# Reviewing an antibody Fv against a MerR-type HTH protein

The target is an HTH merR-type domain-containing protein from Lachnospiraceae, possibly a single domain of it.

Target sequence: MKIKDVEKQVGISKANIRFYEEEGLIHPARNQENNYREYSESDVEQLREIKKLRLIGIPVQEIKDIYENRLRLYRKHYLTD

Starting Fv: VH: QVQLVQSGSELKKPGASVKVSCKASGYNVRLWYMHWVRQAPGQGLEWMGWIDMLSGEPTYADDFKGRFVFSLDTSVSTAYLQISSLKAEDTAVYYCARLGTGLLALYYWGQGTLVTVSS VL: DIVMTQSPLSLPVTPGEPASISCKSSQSWPKDLGLDNVLAWYLQKPGQSPQLLIYWASNRASGVPDRFSGSGSGTDFTLKISRVEAEDVGVYYCKQGLLNAAFGQGTKLEIK

Predicted structure:
């Protein structure tokens, strides 16, 4: 899925999606023929989770901390689902 | 170190506009919201809303949907509160504030900006 | 918006005595995110900006004395001061840390 399709499907601007990649929140693959970003279903679901957290007022920095700790068996304070 | 420095006090007449600034330092503003809080003389704290410093999208508390506009300029790490069509009841101290890391609570506060609306 | 209701609104206390402040929210935090205790307590001393006392319902902020303690979850929260001192004078506010939550009305603590 290309960034424009992700923007439409998730409702996050292309600039914000790229910013989330820069901050390490998503890791899209690169298409080998044209070097464009390709977003998996996993990337799209993670963007939906990011959007949910942002809408209730959780800053990008806190989301970064949640996902870093999630890879290390994170505690109850941020994510339970 | 995180600091929030607000613009100086303002004296305005009814019907005018005012723009309060909050300059942030010591962190990347695009990673955080900026909150705005009002306190009228002798009254309690009123949460006005926040602005997403990444997208510039504001969220307003119900009582502040109208004459109150949040904006930003990330090139100078600054959030703004603009109040149009000022009324005497807008006389208050206006604070900017940011969540503390891992706290999900307003830990960093500006010094406050007194806006006085008087004829 | 989420309404936070404090009681009492005025709290005269003899120095050395305990104090207790209640905070009730109009709705519970989003349980599906594990945020049912994201509540903060603030103290505003005369002439100062507000300062954070308690976060996550029960954790003291840096530099806050251990005579301050918080408890609760869901919709009912309590701040306790085990032994009130003169520097504790000011107005205490509760607020949910996320969502469109208002501050509580404030509880003015005074030494009598």
């Amino acid at each position: 899925m290309k960034i424009k399709d992700v923007e439409k499907q998730v409702g996050i601007s292309k600039a914000n999606i790229r910013f989330y990649e820069e901050e390490g929140l998503i890791h899209p693959a690169r298409n080998q023929e044209n070097n464009y970003r390709e977003y998996s279903e996993s990337d799209v679901e993670q963007l939906r989770e990011i959007k949910k957290l942002r809408l209730i007022g959780i800053p990008v920095q806190e989301i970064k901390d949640i996902y870093e700790n999630r890879l290390r068996l994170y505690r109850k304070h941020y994510l339970t689902d | 170190q995180v600091q929030l420095v607000q613009s100086g006090s303002e004296l305005k007449k009814p019907g005018a506009s005012v723009k309060v600034s909050c300059k942030a330092s010591g962190y990347n503003v695009r990673l955080w919201y900026m909150h705005w809080v009002r306190q009228a003389p002798g009254q309690g704290l009123e949460w006005m809303g926040w602005i997403d410093m990444l997208s510039g999208e504001p969220t307003y508390a119900d009582d502040f949907k109208g004459r109150f506009v949040f904006s930003l300029d990330t090139s100078v790490s600054t959030a703004y509160l603009q109040i149009s069509s000022l009324k005497a009841e807008d006389t208050a101290v206006y604070y900017c504030a940011r969540l503390g890391t891992g706290l999900l609570a307003l830990y960093y506060w500006g010094q406050g900006t007194l806006v006085t609306v008087s004829s | 918006d989420i309404v936070m209701t404090q009681s009492p609104l005025s709290l005269p206390v003899t120095p050395g005595e305990p104090a207790s402040i209640s905070c009730k929210s109009s709705q519970s935090w989003p349980k599906d995110l594990g945020l049912d205790n994201v509540l903060a307590w603030y103290l505003q001393k005369p002439g100062q900006s507000p300062q954070l006392l308690i976060y996550w319902a029960s954790n003291r902020a840096s530099g806050v004395p251990d005579r301050f303690s918080g408890s609760g979850s869901g919709t009912d929260f309590t701040l306790k001061i085990s032994r009130v001192e003169a520097e504790d004078v000011g107005v205490y506010y509760c607020k949910q840390g996320l969502l469109n939550a208002a501050f509580g009305q404030g509880t003015k603590l005074e030494i009598k």

H: and L: mark heavy- and light-chain residues, numbered sequentially along each chain; unprefixed residues are the target's. All structures and outcomes here are computed, with no experiment behind them.

The site centers on the G57–P59 loop and its flanking helices, including R54, I56 and V60–E62. The heavy chain also reaches a helix bearing N16, F19 and E23, while the light chain extends to K52, L53 and H77.

## 1. H:D52→Y / L:D32→A

Against the starting design, H:D52→Y / L:D32→A is predicted to bind far worse. The aspartates, in CDR-H2 and CDR-L1, form salt bridges with R54 and K52 respectively. Neither replacement carries a charge, and the variant has no reliable pose, so the loss cannot be apportioned.

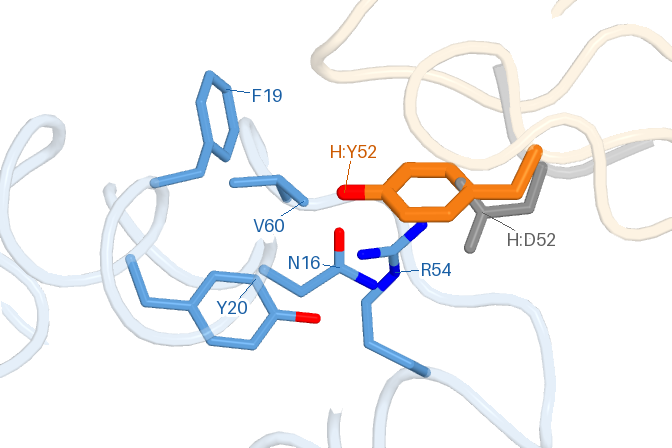
H:D52→Y overlaid on the earlier pose near N16, F19 and R54, with the old side chain gray, the new one orange and target residues blue. The close-ups each come from a single predicted structure, whose polar contacts are dashed; the description keeps to bonds found in a majority of the models.

## 2. L:L33→N / L:L98→I / L:L99→V

Modelling suggests that L:L33→N / L:L98→I / L:L99→V leaves recognition about the same. In CDR-L1, L:N33 leaves K52 and L53 and only grazes H77 and Y78. In CDR-L3, L:I98 retains just G57, while L:V99 still touches I56 but loses the backbone hydrogen bond. New packing of H:L104 against I58 may compensate. The starting design stays.

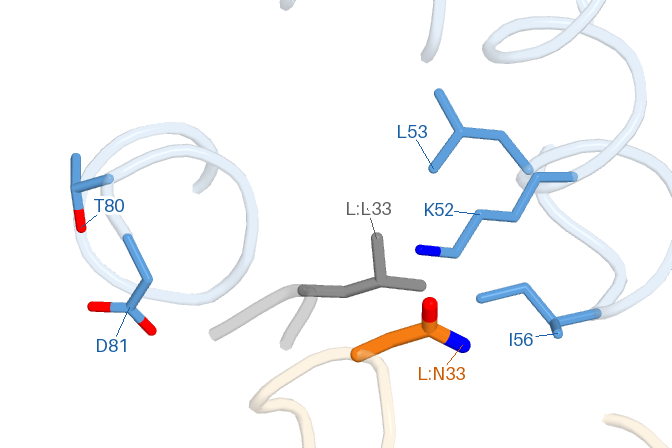
L:L33→N beside K52, L53 and I56.

## 3. H:G102→V / L:L33→W / L:W56→Y

The computed outcome of H:G102→V / L:L33→W / L:W56→Y is a loss. H:V102 keeps the CDR-H3 backbone hydrogen bond to E62. The bulky L:W33 trades K52 and L53 for I56, and L:Y56, in CDR-L2, lets go of H77. No single cause is isolated, and none is kept.

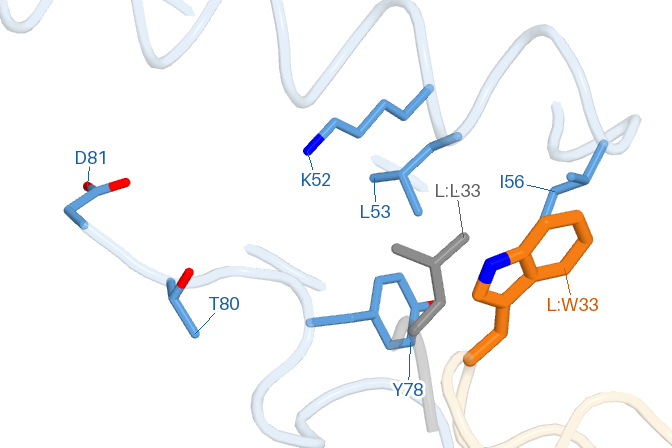
L:L33→W with K52, L53, I56 and Y78.

## 4. L:W56→D

With L:W56→D, predicted binding holds steady. The tryptophan rests against H77, whereas aspartate finds no lasting partner. This contact appears dispensable, making its loss an unlikely explanation for variant 3. Tryptophan stays.

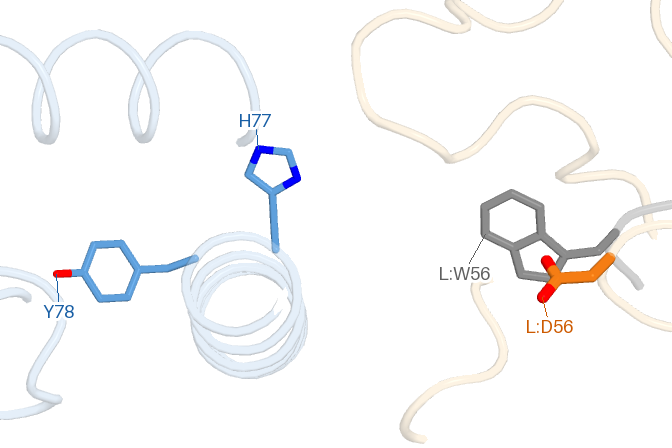
L:W56→D near H77 and Y78.

## 5. L:L35→Y

Carrying L:L35→Y, the binder outperforms the best design so far in prediction. This CDR-L1 leucine brushes I56 and I58; the longer tyrosine brushes I66 instead. Such faint contacts do not explain the gain. L:Y35 is carried forward.

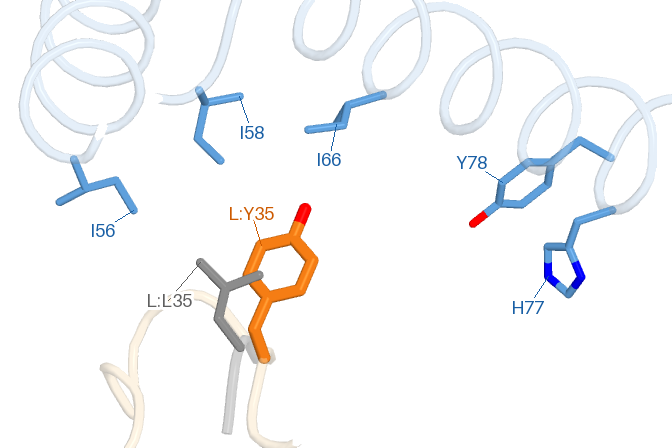
L:L35→Y among I56, I58 and I66.

## 6. H:R30→I / H:L99→R

H:R30→I / H:L99→R sharply reduces modelled binding. In CDR-H1, H:I30 preserves contact with F19. In CDR-H3, H:R99 replaces nonpolar packing against P59 with a hydrogen bond to the G57 backbone. H:Y33 also loses I58, H:W50 loses I56 and H:L54 loses N16. A long, charged side chain may unsettle this hydrophobic center, though it is not tested alone. Both mutations are dropped.

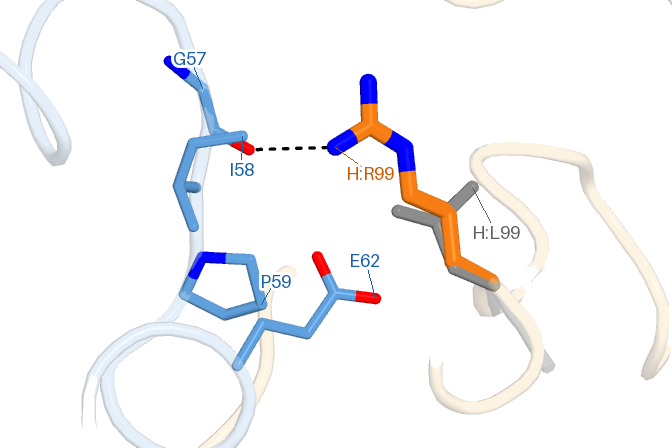
H:L99→R near G57, P59 and E62, with the old binder overlaid on the new pose.

## 7. H:L31→F / H:W50→Q / H:G102→P

Compared with the best design so far, H:L31→F / H:W50→Q / H:G102→P is predicted to be worse. H:F31, in CDR-H1, keeps leucine's packing and its backbone bonds to V60 and Q61. H:Q50, in CDR-H2, only skims G57, where tryptophan covers I56 and G57. Proline lacks an amide hydrogen, and H:P102 loses the backbone bond to E62.

H:T101 gains a hydrogen bond to E62, but H:W32 loses that residue and H:L54 loses Y20. The glutamine and proline are plausible causes, and the set is discarded.

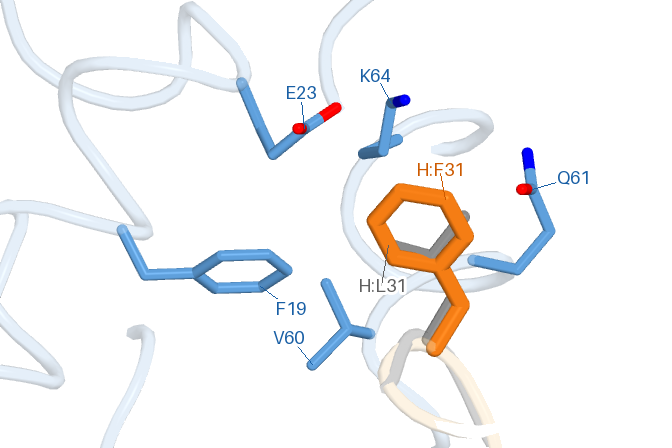
H:L31→F against F19, E23, V60 and Q61.

## 8. H:L54→Y / L:G34→P

Modelling suggests that H:L54→Y / L:G34→P enhances recognition. In CDR-H2, tyrosine keeps F19 but gives up leucine's contacts with N16 and Y20. L:P34 meets L53, where glycine has no stable contact, and may stiffen CDR-L1. Salt bridges also appear from H:R30 to E22 and E23, and from L:D32 to K52. The credit cannot be divided, and both mutations are carried forward.

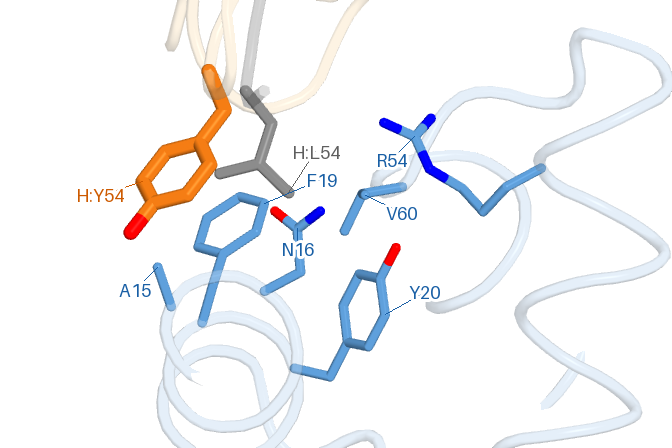
H:L54→Y with N16, F19 and Y20.

## 9. H:D52→Q

The computed outcome of H:D52→Q is a large loss. Glutamine still hydrogen-bonds to R54 and lies against it, but cannot form a salt bridge. This isolated change suggests that R54 needs a short, negatively charged partner, consistent with variant 1. Aspartate stays.

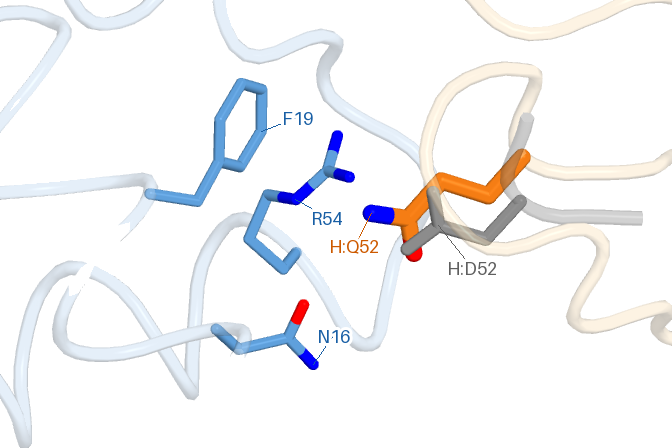
H:D52→Q beside N16, F19 and R54.

## 10. H:S55→T / L:K31→Y / L:L99→F

With H:S55→T / L:K31→Y / L:L99→F, predicted binding deteriorates. H:T55, in CDR-H2, grazes N16 as serine does, and CDR-L1 position 31 stays clear of the target. L:F99 touches I56 without the backbone hydrogen bond. H:W50 loses I56 and L:Y35 loses I66, while L:W56 gains L73.

Variant 2 loses the same backbone bond without an overall penalty, so the ring's bulk may matter more. None is kept.

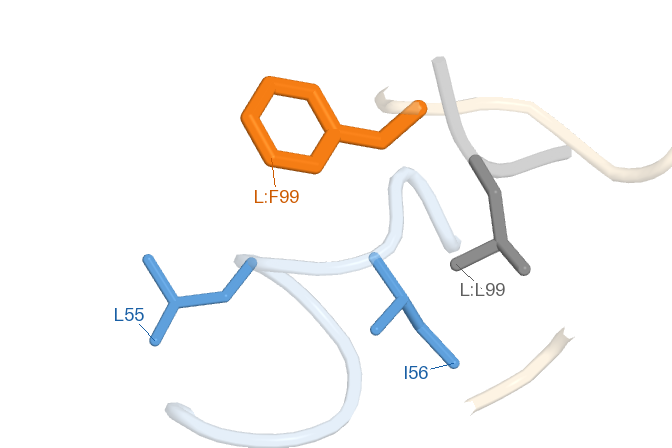
L:L99→F next to L55 and I56.

## 11. H:D52→H / H:Y54→L

Carrying H:D52→H / H:Y54→L, the binder falls far below the best design so far in prediction. Like glutamine, histidine touches and hydrogen-bonds to R54 without pairing its charge. The restored H:L54 keeps F19, while H:W32 loses E62. Since leucine also serves in earlier leading designs, the missing aspartate is the likelier cause. Both are dropped.

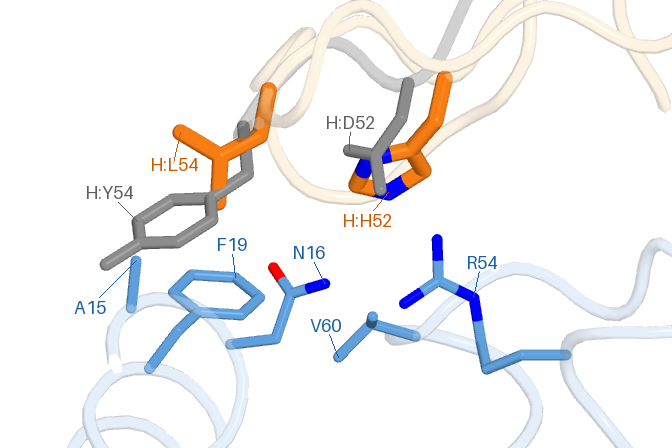
H:D52→H / H:Y54→L near N16, F19 and R54.

## 12. H:R30→K / H:Y54→I / L:L33→Q

H:R30→K / H:Y54→I / L:L33→Q boosts modelled binding. H:K30 keeps F19 but not arginine's salt bridges to E22 and E23. H:I54 extends its contact from F19 to A15 and N16, while L:Q33 withdraws from K52 and I56.

H:D52 gains a hydrogen bond to N16, and L:Y35 settles against I56 and I58. These gains may outweigh the lost salt bridges and the loss of H:L31's packing with Q61, H:W50's with I56, and a hydrogen bond from H:Y33 to R54. Isoleucine may fit the helix better than tyrosine, but it is not tested alone. All three are carried forward.

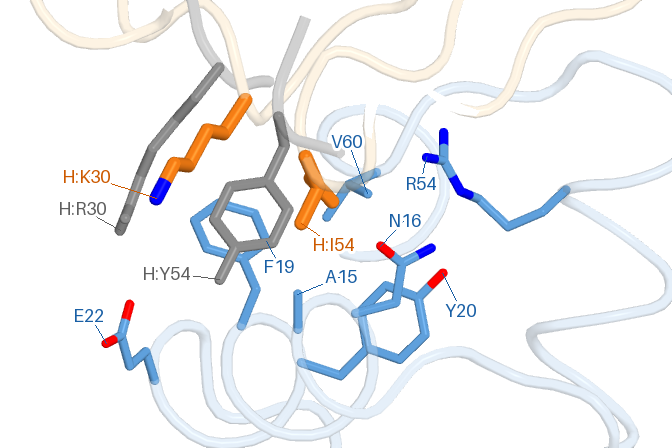
H:Y54→I / H:R30→K with A15, N16, F19 and E22.

## 13. H:N28→K / L:D36→L

Against the best design so far, H:N28→K / L:D36→L is predicted to be roughly equivalent. In CDR-H1, lysine turns a glancing contact with F19 and E23 into a salt bridge with E23. CDR-L1 position 36 stays unengaged, and L:W29 loses I56. The new bridge may be offset by that loss or weakened by water. Neither mutation is kept.

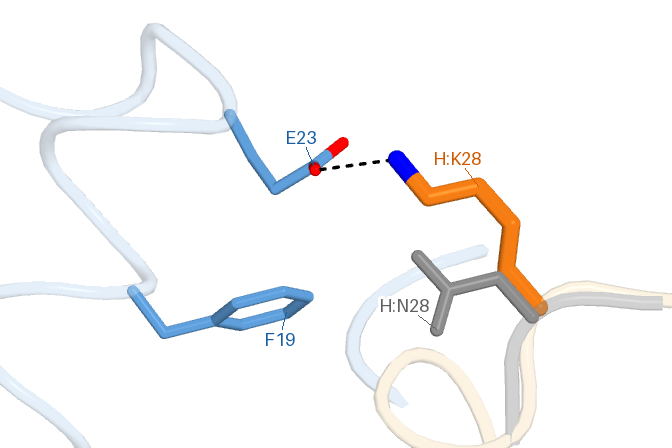
H:N28→K near F19 and E23.

## 14. H:W50→L / H:G102→Y / L:L98→Q

Modelling suggests that H:W50→L / H:G102→Y / L:L98→Q severely hinders recognition. H:L50 loses G57, and polar L:Q98 merely brushes I56, where leucine spans I56–I58. H:Y102 keeps the backbone bond to E62, lies against E62 and D65, and hydrogen-bonds to D65. H:L31 regains Q61, H:Y33 regains its bond to R54, and L:L99 reaches G57. These additions apparently cannot make up for thinner hydrophobic cover on the central loop. The set is discarded.

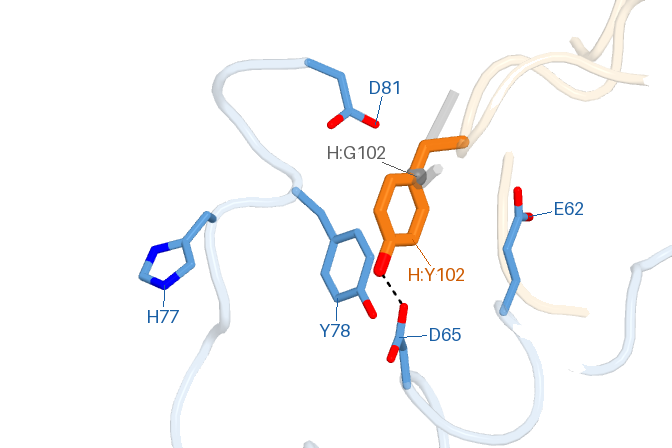
H:G102→Y with E62 and D65.

## 15. L:P34→N

The computed outcome of L:P34→N is essentially no change. By now the proline only grazes Y78, and asparagine makes no persistent contact. Proline stays, though neither its contact nor its rigidity seems necessary in this background.

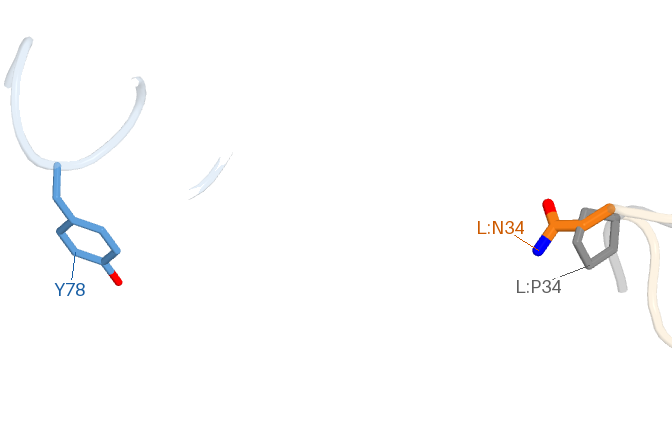
L:P34→N near Y78.

## The resulting design

Variant 12 is the best overall, with a confidently modelled interface and predicted binding far better than the start. It carries H:R30→K / H:L54→I / L:L33→Q / L:G34→P / L:L35→Y.

Final Fv: VH: QVQLVQSGSELKKPGASVKVSCKASGYNVKLWYMHWVRQAPGQGLEWMGWIDMISGEPTYADDFKGRFVFSLDTSVSTAYLQISSLKAEDTAVYYCARLGTGLLALYYWGQGTLVTVSS VL: DIVMTQSPLSLPVTPGEPASISCKSSQSWPKDQPYDNVLAWYLQKPGQSPQLLIYWASNRASGVPDRFSGSGSGTDFTLKISRVEAEDVGVYYCKQGLLNAAFGQGTKLEIK

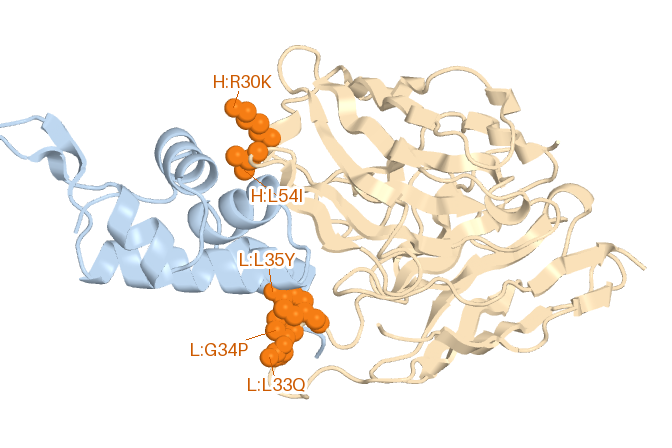
The final complex, with the target pale blue, the binder pale orange and side chains that differ from the start as orange spheres.

## What this target wants

The predictions most clearly favor aspartate at H:52, paired with R54. Every variant that replaces it fares far worse, even when a hydrogen bond survives.

They also favor hydrophobic cover over I56–P59, supplied by H:W32, H:Y33, H:W50, H:L99, L:W29, L:L98 and L:L99. Tyrosine at L:35 is the only isolated improvement. On the F19 helix, the best model uses a compact hydrophobe, H:I54, alongside H:K30 and H:L31. Backbone bonds from H:L31 to V60 and Q61, and from H:G102 to E62, complete the interface. Glycine is the safest choice at H:102, since valine, proline and tyrosine appear only in poorer combinations.

L:34 and L:56 tolerate polar replacements, and salt bridges to E22 or E23 appear optional. The predictions argue against neutralizing H:52 and, less directly, against shrinking H:W50, placing charged or polar side chains at H:99 or L:98, or enlarging L:L99.